# Mutating a helical minibinder against an outer membrane beta-barrel protein

A phenylalanine wedged in sequence between two acidic residues marks this site, on a loop beside a stretch of hydrophobic strand surface. It belongs to the target, an outer membrane protein beta-barrel domain-containing protein from Gammaproteobacteria. Nothing here was measured: every structure and every effect is a prediction.

Target sequence: MKKLLLVSLLGTVAATTANAGSTTIQPYVGAGYTFLNNDNVDVHFLGLTGGLQFNEYVGAEVFWNKSVNDIEFDGDLEELGVRTDADVQYYGIGLTAKYPLANNFYAKGMAGYARVDLDVDATYQGYTVSASEDDSGLIIQAGAGYNFTPNLAAEVAYTHVNAFDGFNGVNAQLKYNF

Starting binder, 77 residues: DDDDDNSFATRLIKIKFSLVYQILLVKLKSGEISLKEFEEKFEKFVKKMYKDHDDPKELKFIDKLEKKYEKKIKALQ

Predicted structure:
């Protein structure tokens, strides 16, 4: 449901670009990698971003990220003869800030709201049982970007997600500005 | 105490209790184990959880969940 809304918002951004032509508002899409950790788990994500850059300094974006590593769920359940599959996703919306530096570099920040979903399935002899937890909170990014061209940039940012008492890590994206 | 429900560690513990209970319930309803065996296996799981955790907040949360699931298991009679 909420993931479908984010995909719809990304589609809306692309459609707005087509309708507006070359304006001061610059839509963009991105794809990237995020590493987040806390005291208990390290999670690696792949994700998509869509947004609008309202001027050279400020924008808004939506993002969706899905875990791609096996999250060690513990051997406690293995004694029961089960196989576990754990998945983490984070997604949300944020306001971005960019500030030009020298030589096509820029500083980048984002503050927004994210939801984190933890879903675990356990399978026993063809039966599947499930449990899930979710939390939401503030997301903050601070980092830098580099413009390869007017349309293509890379960004790297420290990322904090204030959910489940906090995740910290690094996000790297490749962004295409229309 | 309710703040303990927000950490990733406590949410994982909560999920483990839920999944273990559900799997043992599948085994019970299929006839693979008796209710006595269900209780023994669940107790073994709980003892392992106490052994594997040393954070006082996590141990307190495990105690809370043990009591919750003891009620659920007694209701299976």
């Amino acid at each position: 449901m909420k993931k479908l809304l984010l995909v719809s918002l990304l589609g809306t951004v692309a459609a707005t670009t087509a309708n507006a032509g070359s304006t001061t508002i610059q839509p963009y899409v991105g794809a990237g990698y995020t590493f987040l950790n806390n005291d208990n788990v390290d999670v690696h994500f792949l994700g998509l971003t869509g947004g609008l850059q309202f001027n050279e300094y400020v924008g808004a974006e939506v993002f969706w990220n899905k875990s791609v590593n096996d999250i060690e769920f513990d051997g406690d359940l293995e004694e029961l003869g089960v196989r576990t599959d754990a998945d983490v996703q984070y997604y949300g919306i944020g306001l971005t800030a960019k500030y030009p530096l020298a030589n096509n570099f820029y500083a980048k920040g984002m503050a927004g709201y994210a939801r984190v979903d933890l879903d675990v399935d356990a399978t026993y002899q063809g039966y599947t049982v499930s449990a899930s937890e979710d939390d939401s909170g503030l997301i903050i990014q601070a980092g830098a970007g580099y413009n390869f061209t007017p349309n293509l940039a890379a960004e790297v940012a420290y990322t904090h997600v204030n959910a489940f008492d906090g995740f910290n890590g690094v996000n790297a994206q490749l962004k295409y500005n229309f | 105490d309710d703040d303990d429900d927000n950490s990733f560690a406590t949410r994982l513990i909560k999920i483990k209790f839920s999944l273990v209970y559900q799997i043992l319930l599948v085994k019970l309803k299929s006839g693979e184990i008796s209710l006595k065996e269900f209780e023994e296996k669940f107790e073994k799981f709980v003892k392992k959880m106490y052994k594997d955790h040393d954070d006082p907040k996590e141990l307190k949360f495990i105690d809370k969940l043990e009591k919750k699931y003891e009620k659920k298991i007694k209701a299976l009679q």

The starting design laid its first helix along the target's strands, with its second helix near the acidic target residues D76 and E79. Each mutant was built on the running best and compared with it. Mutations always refer to the binder.

## 1. Mutant L12R/K16L/L19G/L24I

Predicted effect on affinity, L12R/K16L/L19G/L24I: strongly detrimental. No reliable complex emerged, so only the old contacts offer clues. Binder L12 had rested on target F73, K16 had paired with target D74 and D76, and L24 had grazed target L80. Binder L19 had filled a hydrophobic patch including target F73, L77, V120, A122 and V129. Glycine would leave that patch empty and loosen the helix, making it a plausible suspect.

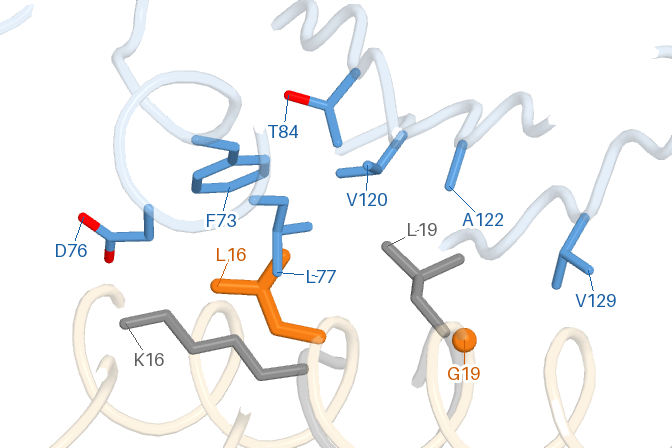
L19G and K16L near target F73, D76, L77 and V120, with old side chains gray, new ones orange and target residues blue. Only one of the repeated predictions is pictured each time, with dashes for its possible hydrogen bonds; only those that persist from model to model count as bonds in the text.

## 2. Mutant F8I/V26Q/K44Y

With F8I/V26Q/K44Y, the binder was predicted to grip the target worse. Binder F8 had nestled against target V41, L118, F164 and F167, with a backbone hydrogen bond to F164. Isoleucine lost F164 and bonded to target N38 instead. Binder Q26 still met target Y127, while Y44 traded a salt bridge with target E79 for contact with L80. Either lost interaction could have mattered.

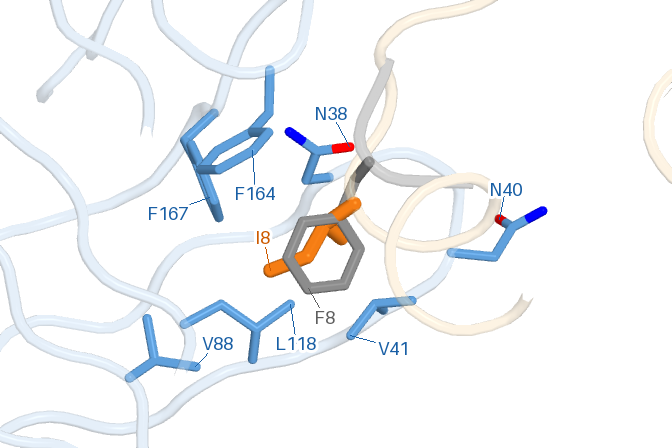
F8I among target N38, V41, L118, F164 and F167.

## 3. Mutant S7I/R11H/V26I/E32Q

Our calculations indicated that S7I/R11H/V26I/E32Q was about neutral toward complex formation. Binder H11 replaced arginine's salt bridge to target E133 with a hydrogen bond and stayed against F164, while I7 remained beside target D165. Binder I26 reached target Y124 as well as Y127, and Q32 hydrogen-bonded to target Y124 and Q125. Small gains may have offset small losses. The starting design remained the running best.

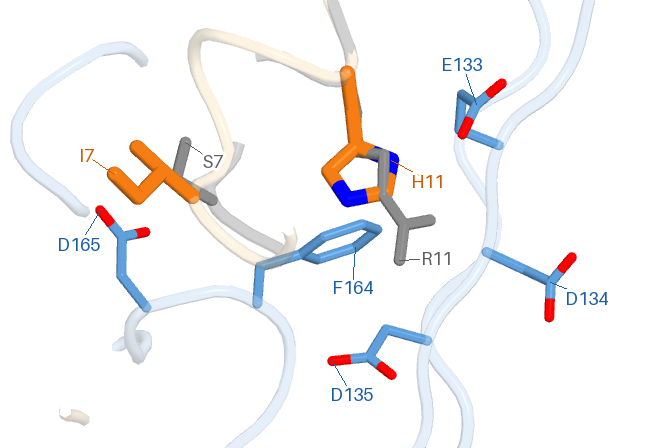
R11H and S7I beside target E133, D134, F164 and D165.

## 4. Mutant F8I/Q22N/L24I/K48R

So here's the deal with F8I/Q22N/L24I/K48R: it was predicted to bind much worse. Binder I8 touched target N40 and F164 but lost V41, L118 and F167. The shorter N22 stayed on target V129 without glutamine's hydrogen bond to the S130 backbone. Binder I24 settled against target L80 and R48 added a salt bridge to target E79, which apparently could not compensate.

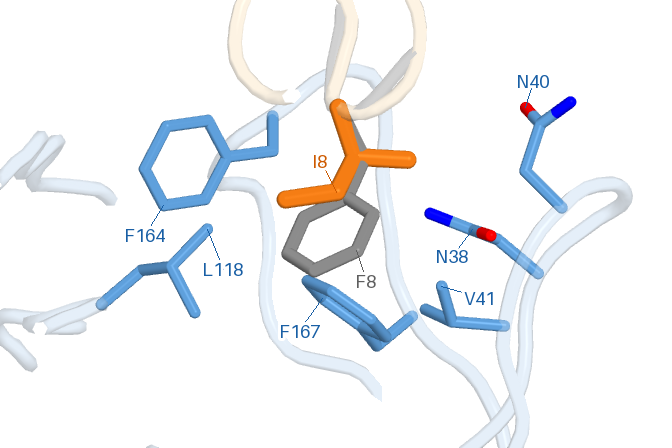
F8I with target N40, V41, L118, F164 and F167.

## 5. Mutant F8A/L19Y/K27T/F45Y

Expected effect on affinity, F8A/L19Y/K27T/F45Y: severely detrimental. The binder could not be placed with confidence. Alanine removed most of the side chain at position 8, and tyrosine may have been too bulky and polar for the patch under L19. Threonine was probably too short for K27's hydrogen bonds to target Y124 and the L80 backbone. Binder F45 had only brushed target D76.

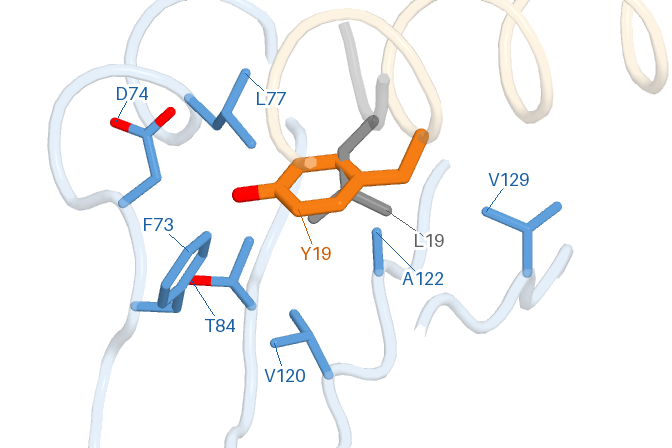
L19Y near target F73, L77, V120, A122 and V129.

## 6. Mutant A9K/I15Q/K27R/K48R

With A9K/I15Q/K27R/K48R, the modelled grip on the target was far weaker. Binder I15 had covered target F73, L118, V120 and A131 through E133. Glutamine bonded to the L118 backbone but lost F73 and V120, suggesting a poor fit for a polar group on this greasy surface. Binder R27 lost the bond to the target L80 backbone, R48 moved its salt bridge from target D76 to E79, and K9 reached target D39 and V41.

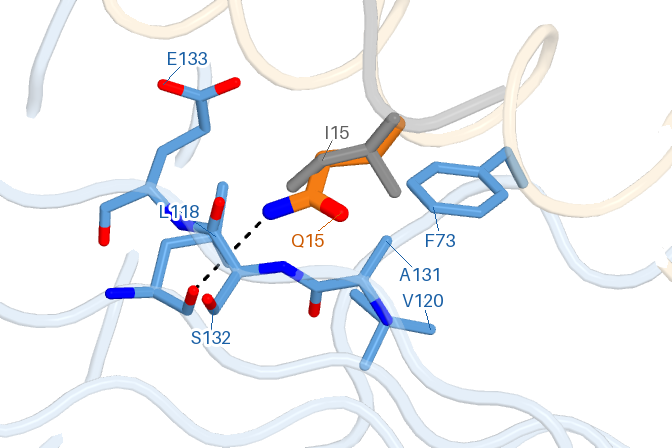
I15Q among target F73, L118, V120, A131 and E133.

## 7. Mutant N6K/F8I/L19N

Our calculations indicated that N6K/F8I/L19N strongly disfavored complex formation. Binder K6 gained contact with target F164 and a backbone hydrogen bond to D165, and I8 kept phenylalanine's hydrophobic partners. Binder N19, however, held on to only target A122. Leucine and asparagine are similar in size, so polarity looked like the problem there, though the mutation was not tested alone.

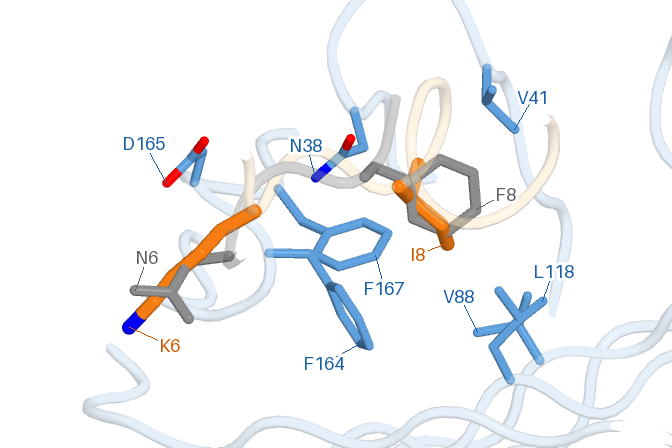
F8I and N6K near target N38, V41, F164, D165 and F167.

## 8. Mutant A9E/Q22M/F45L

Here's the deal with A9E/Q22M/F45L: predicted binding was worse. Binder M22 still lay against target V129, but methionine has no amide to hydrogen-bond with the S130 backbone. Binder E9 sat loosely near target V41 and the like-charged D39, and L45 lost a faint contact with target D76. The missing hydrogen bond was the clearest change among these residues.

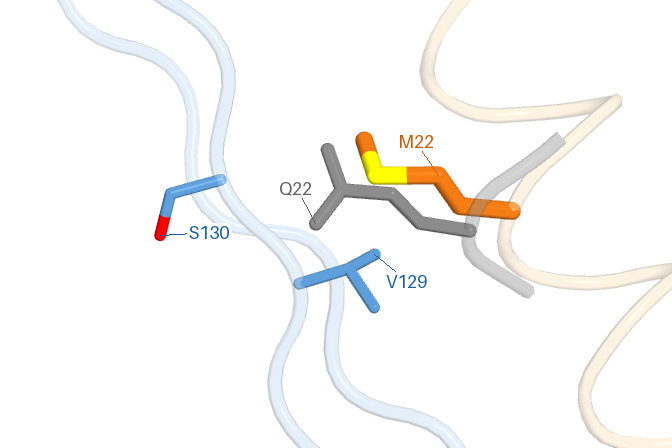
Q22M beside target V129 and S130.

## 9. Mutant S7W/L19V/E32L

Computed effect on affinity, S7W/L19V/E32L: highly detrimental. No trustworthy binding arrangement was found. Valine kept position 19 hydrophobic, but it is shorter than leucine and less comfortable in a helix, so greasiness alone may not have sufficed. Binder L32 could not repeat glutamate's hydrogen bond to target Y124, and W7 added bulk where serine had met target D165.

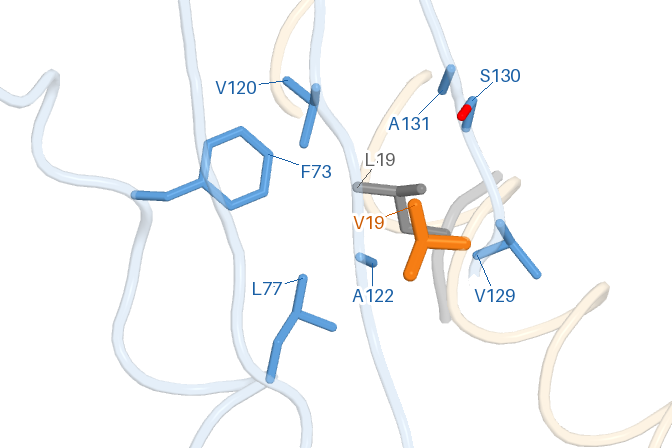
L19V with target F73, L77, V120, A122 and V129.

## 10. Mutant N6K/S7P/F8L/K14R

With N6K/S7P/F8L/K14R, the binder was predicted to grip the target better. Binder N6 had only skimmed the surface, whereas lysine formed a salt bridge with target D135 and leaned on F164. Binder L8 contacted target N38, N40 and F164, with a backbone hydrogen bond to D165. Binder R14 preserved the salt bridge to target E133, and P7, only lightly touching target D165, may have stiffened the loop entering the helix.

N6K had also appeared in mutant 7, without that salt bridge, so context probably mattered. All four mutations were carried forward as the new running best.

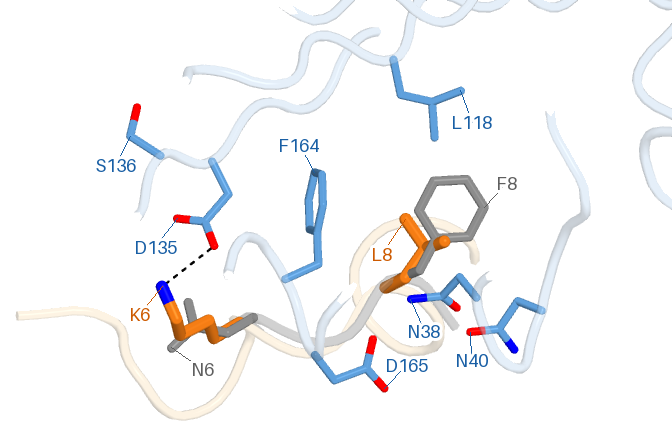
F8L and N6K near target N38, N40, D135, F164 and D165.

## 11. Mutant K6N/L12K/S34T/K41L

Our calculations indicated that K6N/L12K/S34T/K41L disfavored complex formation. Restoring asparagine at binder position 6 removed the salt bridge to target D135 and most contact with F164. Binder K12 still touched target F73, but brought a charge to an aromatic contact. Binder positions 34 and 41 had no lasting target contacts before or after. The result fit a useful role for K6 without isolating it.

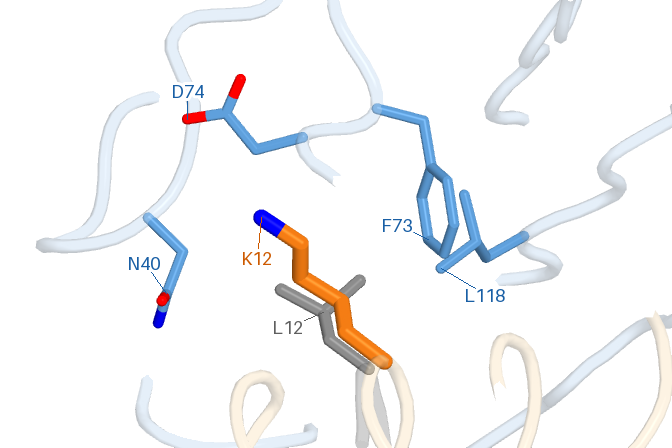
L12K near target N40, F73, D74 and L118.

## 12. Mutant K6R/R14A/I15V/Q22A

The deal with K6R/R14A/I15V/Q22A was much weaker predicted binding. The complex was too uncertain to inspect. Arginine kept the charge at position 6, but the alanines could provide neither R14's salt bridge to target E133 nor Q22's hydrogen bond to S130. Valine also trimmed the central hydrophobic side chain at position 15. These losses plausibly added up.

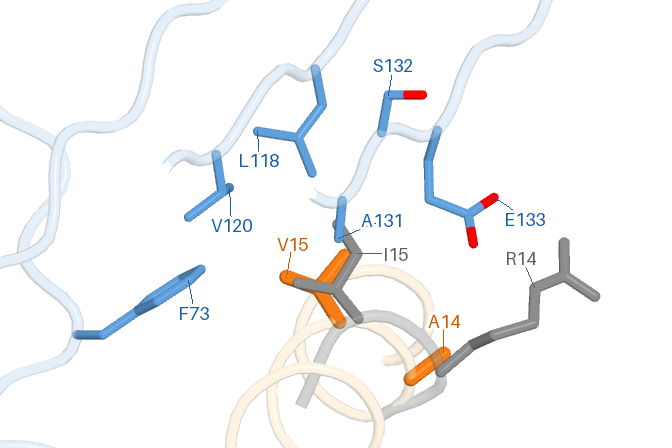
I15V and R14A with target F73, L118, V120 and E133.

## 13. Mutant L8I/L12E/S18H/Q22L

Predicted effect on affinity, L8I/L12E/S18H/Q22L: strongly detrimental. No convincing docked structure resulted. Binder E12 would put a negative charge by target F73 and its acidic neighbors, and L22 could not make glutamine's hydrogen bond. Binder H18 added bulk where serine had grazed target S130 and A131. Every mutant with isoleucine at position 8 had fared worse, perhaps because its beta-branched shape fits poorly there.

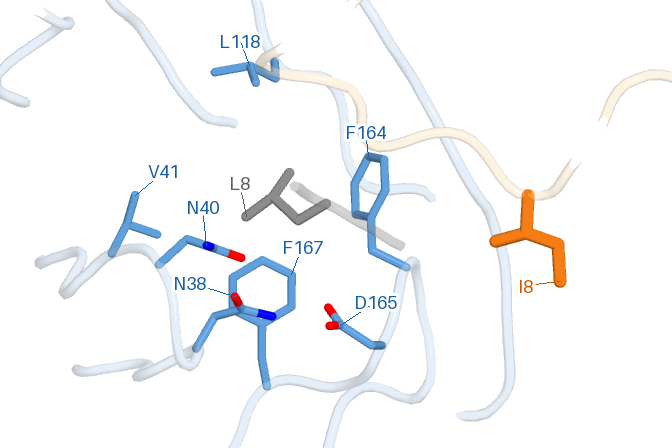
L8I, with the mutant overlaid on the earlier design's pose, near target N38, V41, F164 and F167.

## 14. Mutant L12M/S30L/K74A

With L12M/S30L/K74A, the binder was expected to grip the target better. Binder M12 kept the contact with target F73 using a flexible, uncharged side chain. Binder S30 had made no lasting contact, but leucine reached target Y124 and Y127, and binder E32 now also leaned on Y124. Binder position 74 stayed off the interface. Covering the tyrosines was the likeliest benefit, though not a proven one. All three mutations joined the running best.

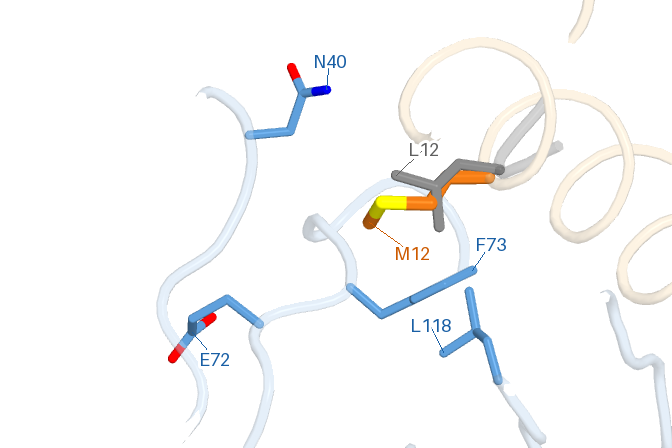
L12M near target N40, E72, F73 and L118.

## 15. Mutant R11Y/M12F/L19S/Q22W

Our calculations indicated that R11Y/M12F/L19S/Q22W heavily disfavored complex formation. There was no dependable pose to examine. Serine offered little to the hydrophobic patch under L19, while Y11 could not form arginine's salt bridge to target E133. Binder F12 and W22 may have crowded target F73 and V129, respectively.

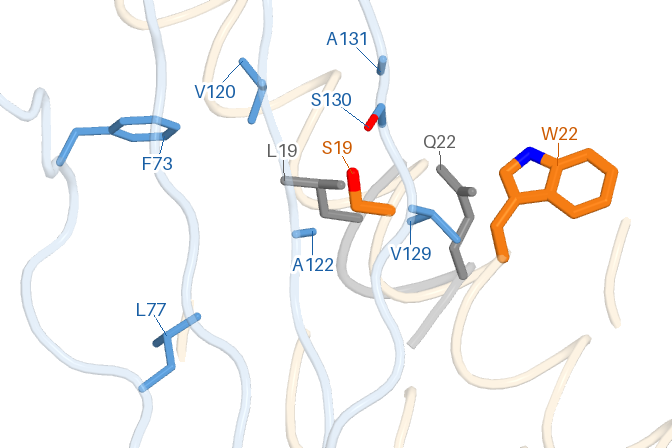
L19S and Q22W with target L77, V120, A122, V129 and S130.

## 16. Mutant K16A/K41Q/D52K

So here's the deal with K16A/K41Q/D52K: it was predicted to bind about the same. Binder A16 still touched target F73 but lost the salt bridge to D74. Meanwhile, binder K52 replaced a like-charge encounter with target D76 by salt bridges to D74 and D76, and Q41 just brushed target L80. One lysine may simply have taken over from another. These mutations were not kept.

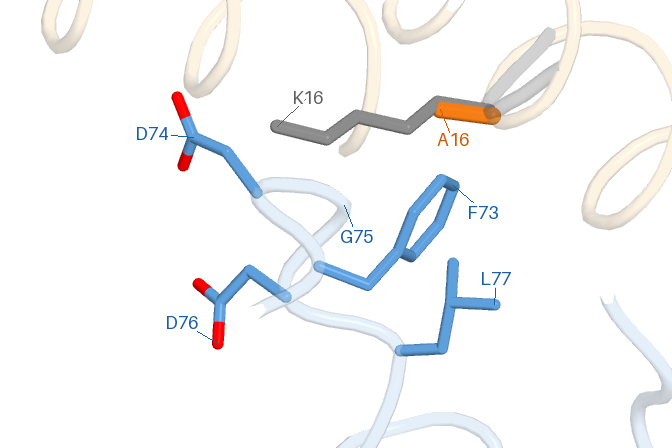
K16A beside target F73, D74, D76 and L77.

## What this target wants from a binder

The best design was mutant 14, carrying N6K/S7P/F8L/L12M/K14R/S30L/K74A relative to the start. It had a confidently modelled interface and better predicted binding than the starting design.

Final sequence: DDDDDKPLATRMIRIKFSLVYQILLVKLKLGEISLKEFEEKFEKFVKKMYKDHDDPKELKFIDKLEKKYEKKIAALQ

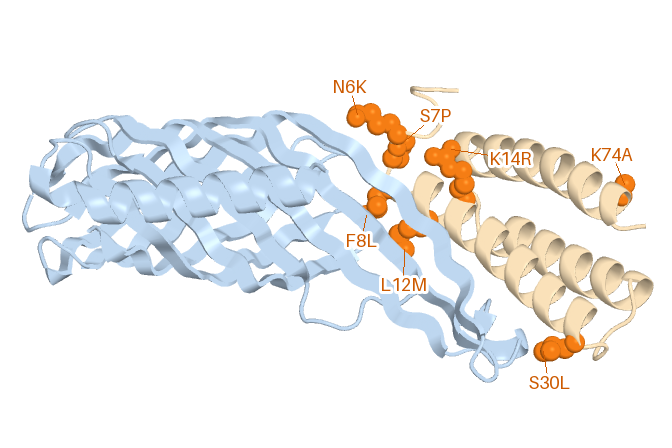
The whole final complex, with the target pale blue, the binder pale orange and side chains that differ from the start as orange spheres.

Because mutations always came in groups, the preferences at single positions were inferences. The predictions favored a hydrophobic stripe along the binder's first helix. That meant leucine or phenylalanine at 8 against target F164, methionine or leucine at 12 against F73, and I15 and L19 over the strand surface around V120. Binder V20 and I23 continued the stripe onto target L80, and L30 extended it to Y124 and Y127.

Around that stripe, the predictions favored positive side chains facing the target's acids: binder K6 at D135, R11 and R14 at E133, and K48 at D76. A lysine at either binder position 16 or 52 could serve target D74, and histidine at 11 was tolerated in one combination. The favored designs also kept binder Q22 and K27, which hydrogen-bonded to the target backbone at S130 and L80.

The changes to avoid, on these predictions, were isoleucine or alanine at 8, a charge at 12, a smaller or polar residue at 15, and replacement of Q22. Above all, they favored keeping L19, since every mutant that changed it had much weaker predicted binding.